# Designing a minibinder against molybdopterin synthase

How do you cover exposed aromatic and aliphatic side chains while accommodating the charges around them? That was the problem on the catalytic subunit of molybdopterin synthase from Hyphomicrobiales, where Tyr53, Met56, Pro121 and Trp123 lay among Glu51, Lys59, Arg60 and Glu138. The structures and binding effects below all came from computation, not experiment.

Target: MKIKISVQPQDFDMGAEVDKIRNHSASVGGIVAFCGLCRSEGGRLSALEIEHYPGMAEKRIKQIVDDASTRWSLEGVTVIHRFGTIKVGEQIVLVVTASPHRREAFDAANFIMDFLKTEAPFWKKEHLRDGTPQNWVEAKATDEHTKVRWQKKSGQSKK

Starting binder, 80 residues: GKPSLLERLREAFKKANEYLGLSLPPHIYEKMASYIKDEDIKKVDKILKKLKKAVKEKKPDEEVEYYIFELFKYFPTSIF

Folding the sequences together gives this model.
């Protein structure tokens, strides 16, 4: 399995990252790419400021990817997460999964995103267009509940 | 008397970071301390004790990291 994990301030090229995984193995039957963007929220936001725990963020992402690889047959995984000030319309995060099978590529991408959103040490603060005070963004209850679908039943652990 | 939550967080993370060869931006400790709810302080202190013990006993990096991630459950992390 080809793994790329990068926590970086600079933008990335989604197409180039997909091509790297596609060219890695003839066994790839499906590729899923998810790109998270900074949304305007009806003109309310101008940017997000994303902070992280250097070194630890990469380690946590690796743990999440490794867990995904115990659950699904994966030929490649790329996770790129940006930090710093990310303006509306700019890319924040990329998850690319490649598998012999379509369903596994989708399931792995969803799993990785669900755990990235709630367990990786990234913290985001909103920059509002009107200049009002910034607020820390809390994890949503729906994000925490979404992870429940990935919990293993008793006696079925593969970790 | 008793050190503040902020001081307890700084102390535990300083030792853990030195052990792991990492660093956390200093202002994150203030954010952690301000965000942790009063009702969770006892749980957080139990984890801080385990973290400090793991570092003192030179446990594998993965165990020290595990306790750090348990603390992050009390300080929201998110993307988007």
């Amino acid at each position: 399995m080809k793994i790329k994990i990068s926590v970086q301030p600079q933008d990335f090229d989604m197409g180039a990252e997909v091509d790297k995984i596609r060219n890695h193995s003839a066994s790839v039957g499906g590729i899923v790419a998810f790109c998270g963007l900074c949304r305007s929220e009806g003109g309310r936001l101008s940017a997000l400021e994303i902070e992280h725990y250097p070194g630890m963020a990469e380690k946590r992402i690796k743990q999440i990817v490794d867990d995904a690889s115990t659950r699904w047959s994966l030929e490649g995984v790329t996770v790129i997460h940006r930090f710093g000030t990310i303006k509306v319309g700019e890319q924040i995060v990329l998850v690319v999964t490649a598998s012999p099978h379509r369903r596994e590529a989708f399931d792995a991408a969803n799993f990785i995103m669900d755990f990235l959103k709630t367990e990786a040490p990234f913290w985001k603060k909103e920059h509002l267009r009107d200049g009002t005070p910034q607020n820390w963004v809390e994890a949503k209850a729906t994000d925490e509940h979404t992870k429940v679908r990935w919990q293993k039943k008793s006696g079925q652990s593969k970790k | 008397g008793k050190p503040s939550l902020l001081e307890r967080l700084r102390e535990a993370f300083k030792k853990a970071n030195e052990y792991l060869g990492l660093s956390l931006p200093p202002h994150i400790y203030e954010k952690m301390a301000s965000y942790i709810k009063d009702e969770d302080i006892k749980k957080v202190d139990k984890i801080l004790k385990k973290l400090k013990k793991a570092v003192k006993e030179k446990k594998p990096d993965e165990e020290v990291e595990y306790y750090i991630f348990e603390l992050f459950k009390y300080f929201p992390t998110s993307i988007f």

Each mutant was built on the best design so far and compared with it. Mutated residues belong to the binder, and the partners they touch belong to the target.

## Around Tyr53 and Trp123

The first mutant was Phe13Lys+Phe75Leu. Phe13, in helix 1, grazed Tyr53, and Phe75, in the C-terminal tail, lay against Trp123. Under this variant, predicted interaction with the target was strongly disfavoured, and the starting design stayed. No reliable complex emerged, so there were no contacts to interpret, though a charge at position 13 may have disturbed the binder's own packing.

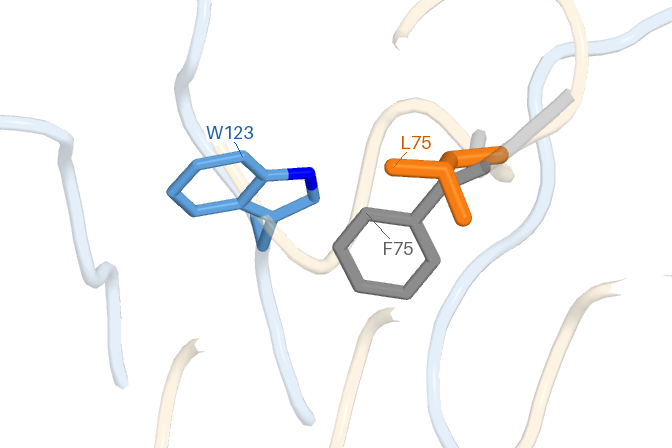
Phe75Leu near Trp123, with the mutant laid onto the earlier pose, the old side chain gray, the new one orange and the target blue. Each close-up shows one of several predicted models, with close polar atoms joined by dashes; only those that persist from model to model count as bonds in the text.

Asp61Glu+Phe72Leu altered helix 4, where Asp61 had no lasting partner and Phe72 touched Tyr53, Pro121 and Trp123. The change seemed to help predicted binding, and this became the best design so far. Glu61 brushed Lys59, Leu72 only skimmed the ring's former partners, and binder Phe13 settled against Tyr53. A longer acid and a smaller hydrophobe may have eased the fit.

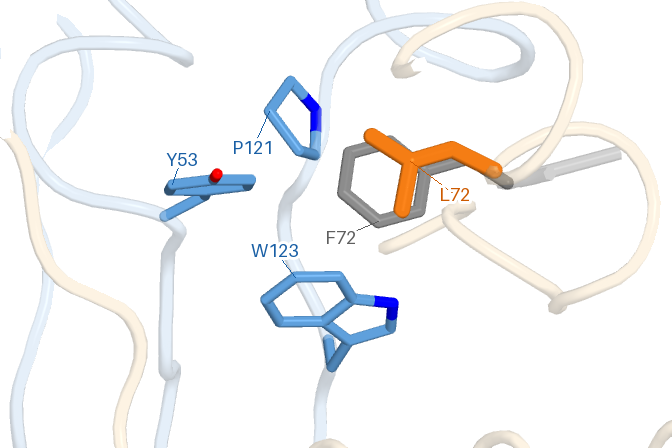
Phe72Leu with target Tyr53, Pro121 and Trp123.

Leu22Thr+Leu24Met changed the loop after helix 1. Leu22 touched Tyr53, Gly55 and Met56, and Leu24 touched Tyr53 and Trp123. Here predicted binding was essentially unaffected, and neither mutation was kept. Thr22 traded Tyr53 for Lys59, while Met24 held only Tyr53, so gains and losses may have cancelled.

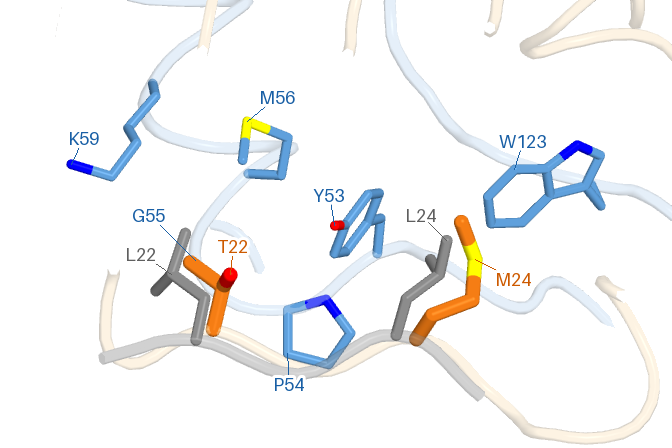
Leu22Thr+Leu24Met with target Tyr53, Met56, Lys59 and Trp123.

Leu24Val+Ile68Leu replaced that same leucine and a helix 4 residue resting on Tyr53 and Met56. This binder was predicted to hold the target more loosely and was dropped. Val24 lost Trp123, Leu68 lost Tyr53, and binder Pro76 lost its backbone hydrogen bond to Trp123. Thinner coverage of the aromatic patch was a possible cause.

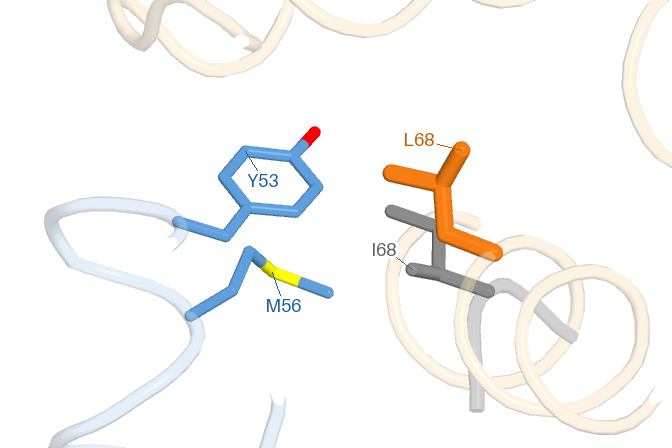
Ile68Leu beside target Tyr53 and Met56.

In Glu61Gln+Phe80Met, the outgoing Glu61 barely reached Lys59, while the terminal Phe80 contacted Val93, Met113 and Lys117. The model suggested little effect on recognition, so the best design so far stood. Gln61 still brushed Lys59, and Met80 moved to Lys124. The tail apparently had more than one acceptable resting place.

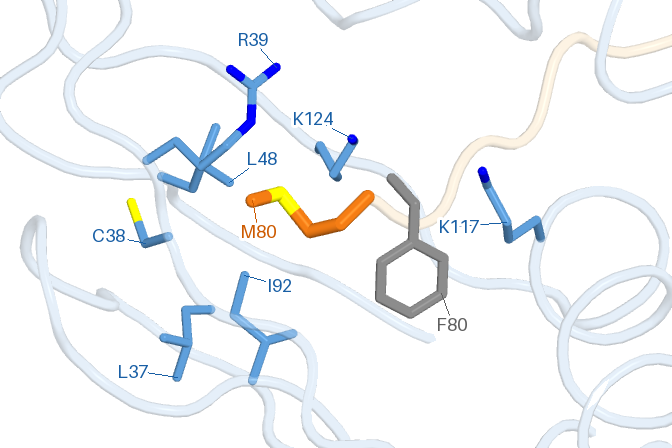
Phe80Met with nearby target residues including Lys117 and Lys124.

## Helix 4 and the Tyr53 loop

Glu65Gln+Phe69Tyr came next. Glu65 touched Met56 and formed a salt bridge with Lys59, and Phe69 lay on Met56 and Arg60. The result was a poorer predicted binder, which was set aside. Tyr69 added Gln63 and a hydrogen bond to the Arg60 backbone, but neutral Gln65 gave up the salt bridge, perhaps the greater cost.

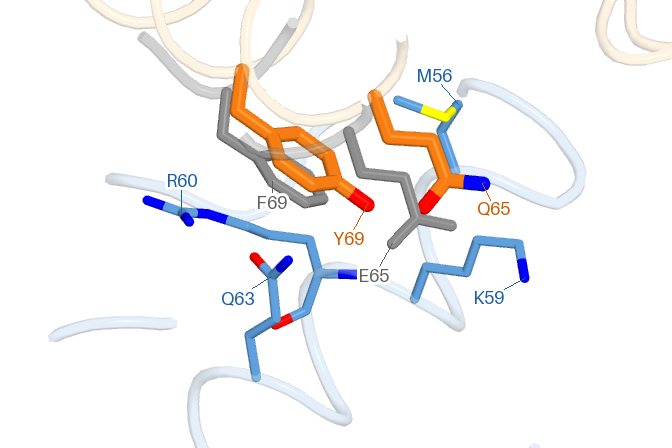
Glu65Gln+Phe69Tyr facing target Met56, Lys59, Arg60 and Gln63.

Asn17Ser+Ser23Ala replaced a helix 1 asparagine that both packed against and hydrogen-bonded to Tyr53, plus a loop serine skimming Tyr53 and Pro54. Interaction was heavily disfavoured in the prediction, and the pair was discarded. Ser17 kept the hydrogen bond without the packing, Ala23 only grazed Tyr53, and the tail lost hydrogen bonds to Trp123 and Thr118. Serine may have been too short to support the tyrosine.

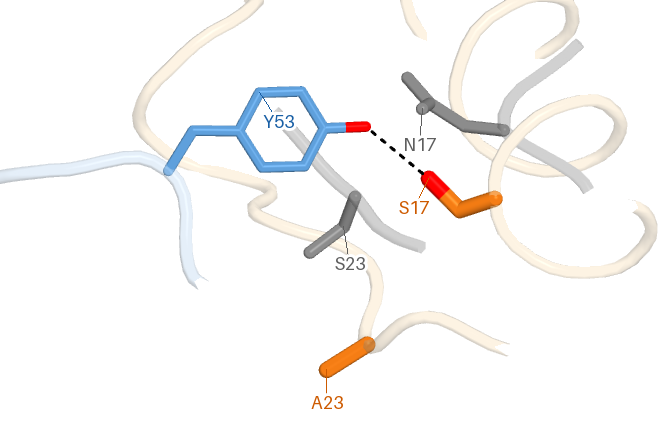
Asn17Ser+Ser23Ala around target Tyr53.

Asn17Asp+Leu24Met revisited the asparagine on Tyr53 and the leucine spanning Tyr53 and Trp123. The change seemed to hurt modelled binding and was not retained. Asp17 preserved both interactions, while Met24 lost Trp123 and binder Pro76 lost its bond there. Since Met24 had been tolerated alongside Thr22, suspicion fell on putting a charge against the tyrosine.

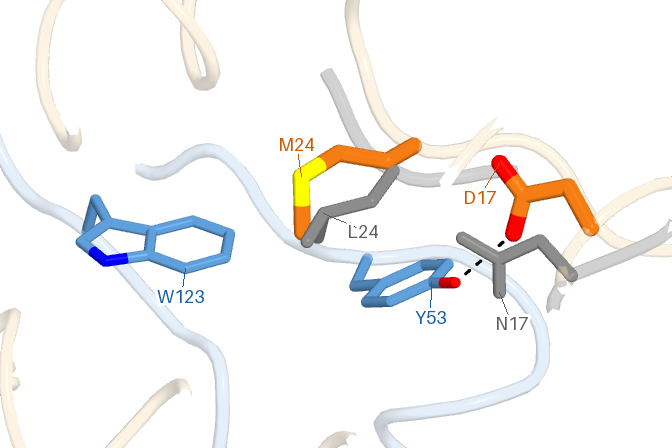
Asn17Asp+Leu24Met with target Tyr53 and Trp123.

Phe69Asp+Pro76Met removed the ring on Met56 and Arg60 and the tail proline whose backbone bonded to Trp123. Predicted binding suffered, so neither mutation advanced. Asp69 formed a salt bridge with Arg60 but left Met56, and Met76 spread over Thr118, Glu119, Pro121 and Trp123 without the backbone bond. The new ion pair probably could not repay the lost packing and tail rigidity.

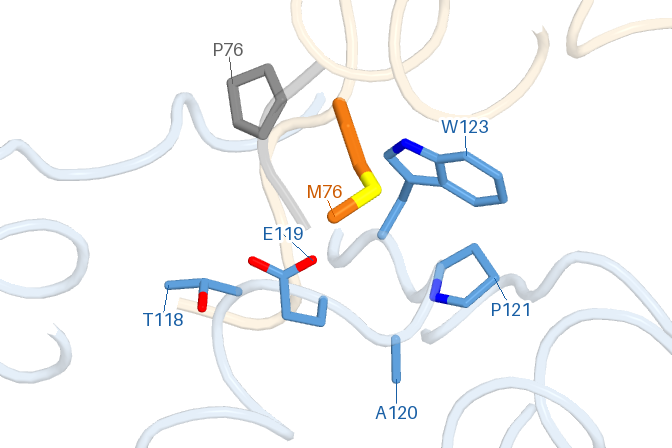
Pro76Met with target Thr118 through Pro121 and Trp123.

## The tail and helix 2

In Glu62Lys+Phe75Asp, Glu62 of helix 4 had no regular partner, while Phe75 rested on Trp123. This binder was predicted to hold the target far more tightly and became the best design so far. Lys62 made no lasting contact and Asp75 hardly touched Trp123. However, binder Lys31 and Leu72 now packed against Trp123, and binder Pro76 made a backbone hydrogen bond with Ala139. Removing the ring may have let the tail reseat, though neither mutation was tested alone.

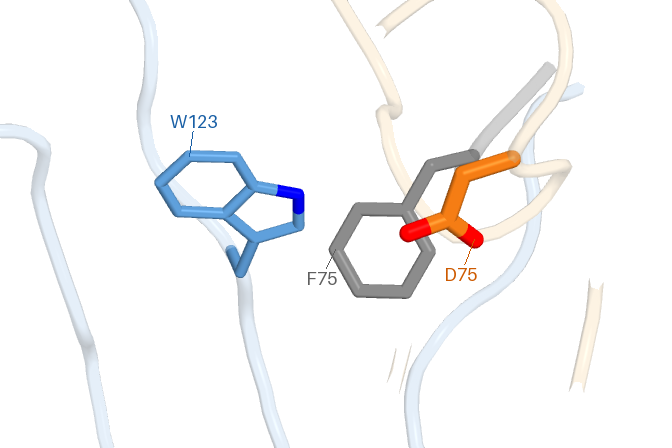
Phe75Asp beside target Trp123, with the old binder laid onto the new pose.

Ile28Leu+Ile79Ser followed. Ile28, in helix 2, touched Glu51 and Trp123, and Ile79 now lay against Lys124, Val137, Glu138 and Ala139. The model suggested severely hindered recognition, and the mutant was dropped. Leu28 exchanged Glu51 for Trp136, and Ser79 moved to Thr118. A small polar residue was probably unable to anchor the tail.

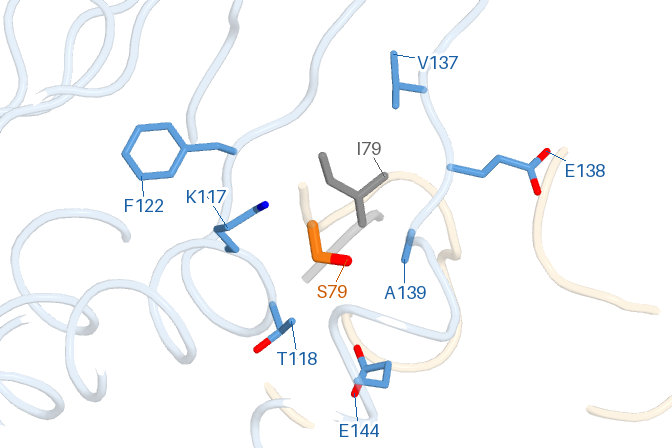
Ile79Ser with target residues including Thr118, Val137, Glu138 and Ala139.

Lys73Tyr+Ile79Tyr paired a helix 4 position lacking a steady partner with the isoleucine on Lys124 and Val137 through Ala139. It was a much poorer predicted binder and went no further. Tyr73 found no partner either. Tyr79 shifted to Thr118 through Pro121 and bonded to the Phe122 backbone, apparently displacing binder Phe80 from much of its surface.

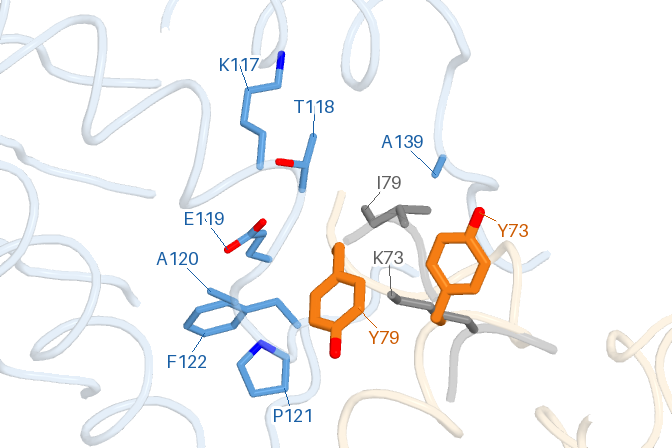
Lys73Tyr+Ile79Tyr with target Lys117 through Phe122 and Ala139.

Glu65Gln+Phe80Tyr changed the acid touching Met56 and paired with Lys59, along with the ring now spanning Thr118 through Trp123. Predicted interaction was strongly disfavoured, and both mutations were left behind. Gln65 hydrogen-bonded to Gln63, but Lys59 lost its salt bridges to binder positions 61 and 65. Tyr80 moved to Lys117, with a backbone bond to Ala120. Its hydroxyl may have suited the old seat poorly.

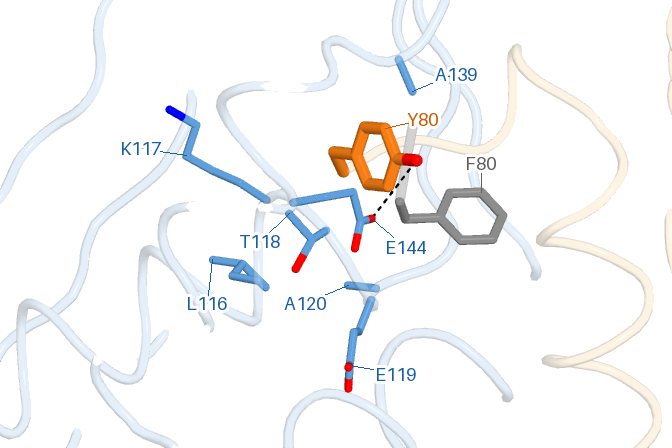
Phe80Tyr with target Leu116 through Ala120 and Ala139.

Phe69Met+Ile79Val replaced the ring on Met56, Arg60 and Pro121 and trimmed the isoleucine on Lys124 and Val137 through Ala139. The change seemed to weaken predicted binding and was not kept. Both residues retained their partners, and Val79 added a backbone bond to Phe122, though binder Phe80 lost Trp123. The contacts offered little explanation beyond possibly looser packing.

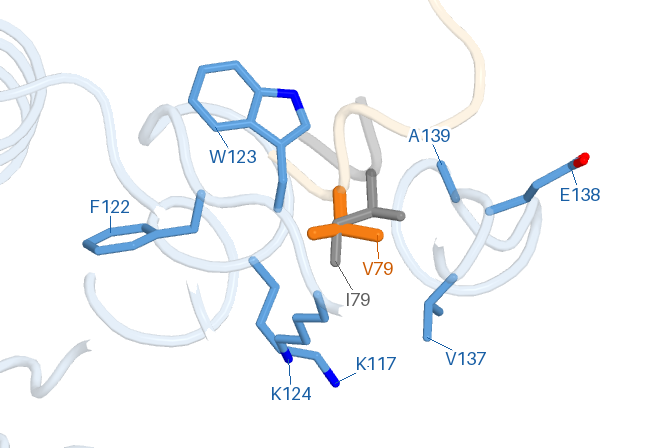
Ile79Val with target Phe122, Lys124 and Val137 through Ala139.

In Lys31Arg+Pro76Ile, Lys31 of helix 2 lay on Trp123 and Trp136, while Pro76 touched Glu138 and bonded to the Ala139 backbone. Predicted binding suffered badly, leaving the best design so far unchanged. Arg31 kept Trp136 and formed a salt bridge with Glu51, but Ile76 only grazed Glu138 and lost the backbone bond. Proline's constrained backbone may have been organising the tail.

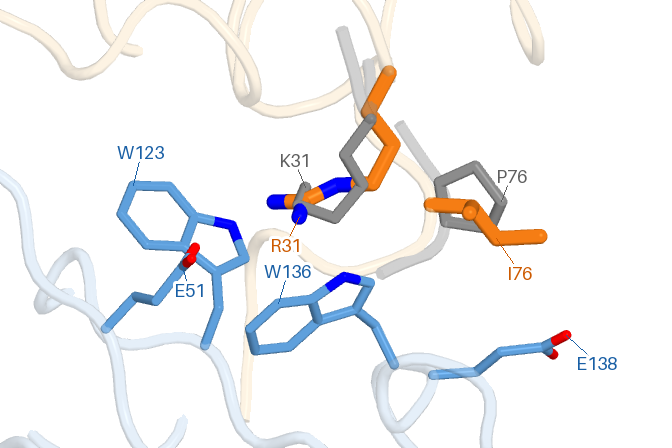
Lys31Arg+Pro76Ile with target Glu51, Trp123, Trp136 and Glu138.

## The polar rim

Leu22Thr+Lys31Arg combined mutations at the leucine on Tyr53, Gly55 and Met56 and the lysine on Trp123 and Trp136. This binder was predicted to hold the target more tightly and became the best design so far. Thr22 touched Gly55, Met56 and Lys59, binder Ser23 gained a backbone bond to Pro54, and Arg31 again paired with Glu51 while resting on Trp136. Arginine's flat, charged tip plausibly suited an acid beside an indole, which also implicated Pro76Ile in the previous result.

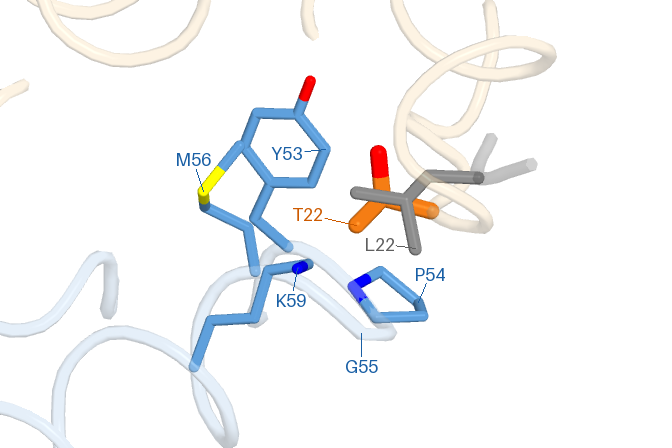
Leu22Thr with target Tyr53 through Met56 and Lys59.

His27Arg+Thr77Ile replaced a helix 2 histidine hydrogen-bonded to Glu51 and a tail threonine on Trp136. The model suggested greatly hindered recognition, and the pair was discarded. Arg27 formed a salt bridge with Glu51 and Ile77 added Trp123, but binder Arg31 lost Trp136 and binder Pro76 lost Glu138 and Ala139. The larger side chains may have crowded their neighbours out.

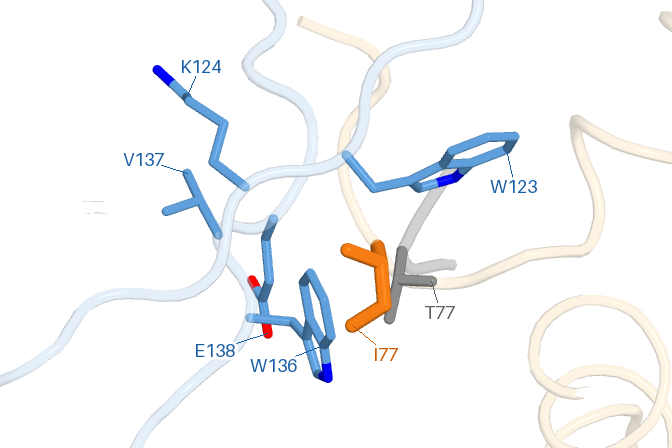
Thr77Ile with target Trp123, Trp136 and Glu138.

Asn17Ile+Glu65Tyr changed the asparagine bonded to Tyr53 and the glutamate that now touched Met56 and hydrogen-bonded to Gln63. It was a far poorer predicted binder and was not kept. No trustworthy pose was found, so the loss of polar anchors remained only a guess at the cause.

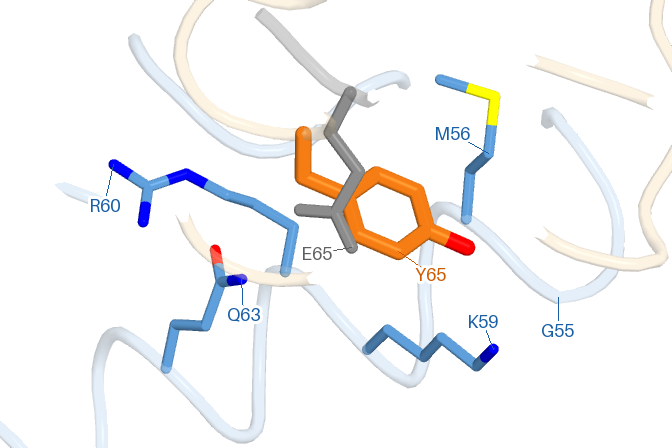
Glu65Tyr near target Met56, Lys59, Arg60 and Gln63.

## What the site asks of a binder

The best design overall carried Leu22Thr+Lys31Arg+Asp61Glu+Glu62Lys+Phe72Leu+Phe75Asp. It had a confidently modelled interface and far better predicted binding than the start.

Final binder: GKPSLLERLREAFKKANEYLGTSLPPHIYERMASYIKDEDIKKVDKILKKLKKAVKEKKPEKEVEYYIFELLKYDPTSIF

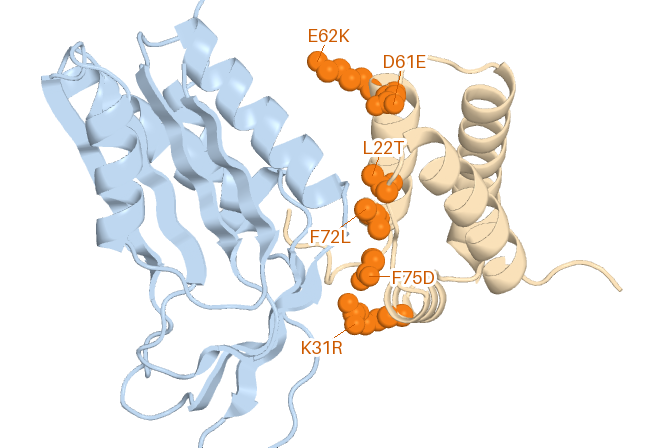
The final complex, with the target pale blue, the binder pale orange and side chains that differ from the start as orange spheres.

Because mutations came in pairs, preferences at single positions remain inferences. The predictions favoured a hydrophobic centre, with binder Leu24, Ile68 and Leu72 on target Tyr53, binder Ile28 on Trp123, and binder Phe69 over Met56, Arg60 and Pro121. Around it they favoured well-placed polar groups on the binder: neutral Asn17 for Tyr53, small Thr22 beside Gly55, His27 and Arg31 for Glu51, and Glu61 and Glu65 facing Lys59 and Gln63.

In the tail, they favoured Asp75 (introduced with Lys62), rigid Pro76 against Glu138 and Ala139, compact Thr77 on Trp136, branched Ile79 by Lys124 and Val137, and Phe80 across Thr118 through Trp123. They argued against resizing Ile79, replacing Asn17 or Pro76, removing the acid at binder position 65, and adding a salt bridge at the expense of existing packing.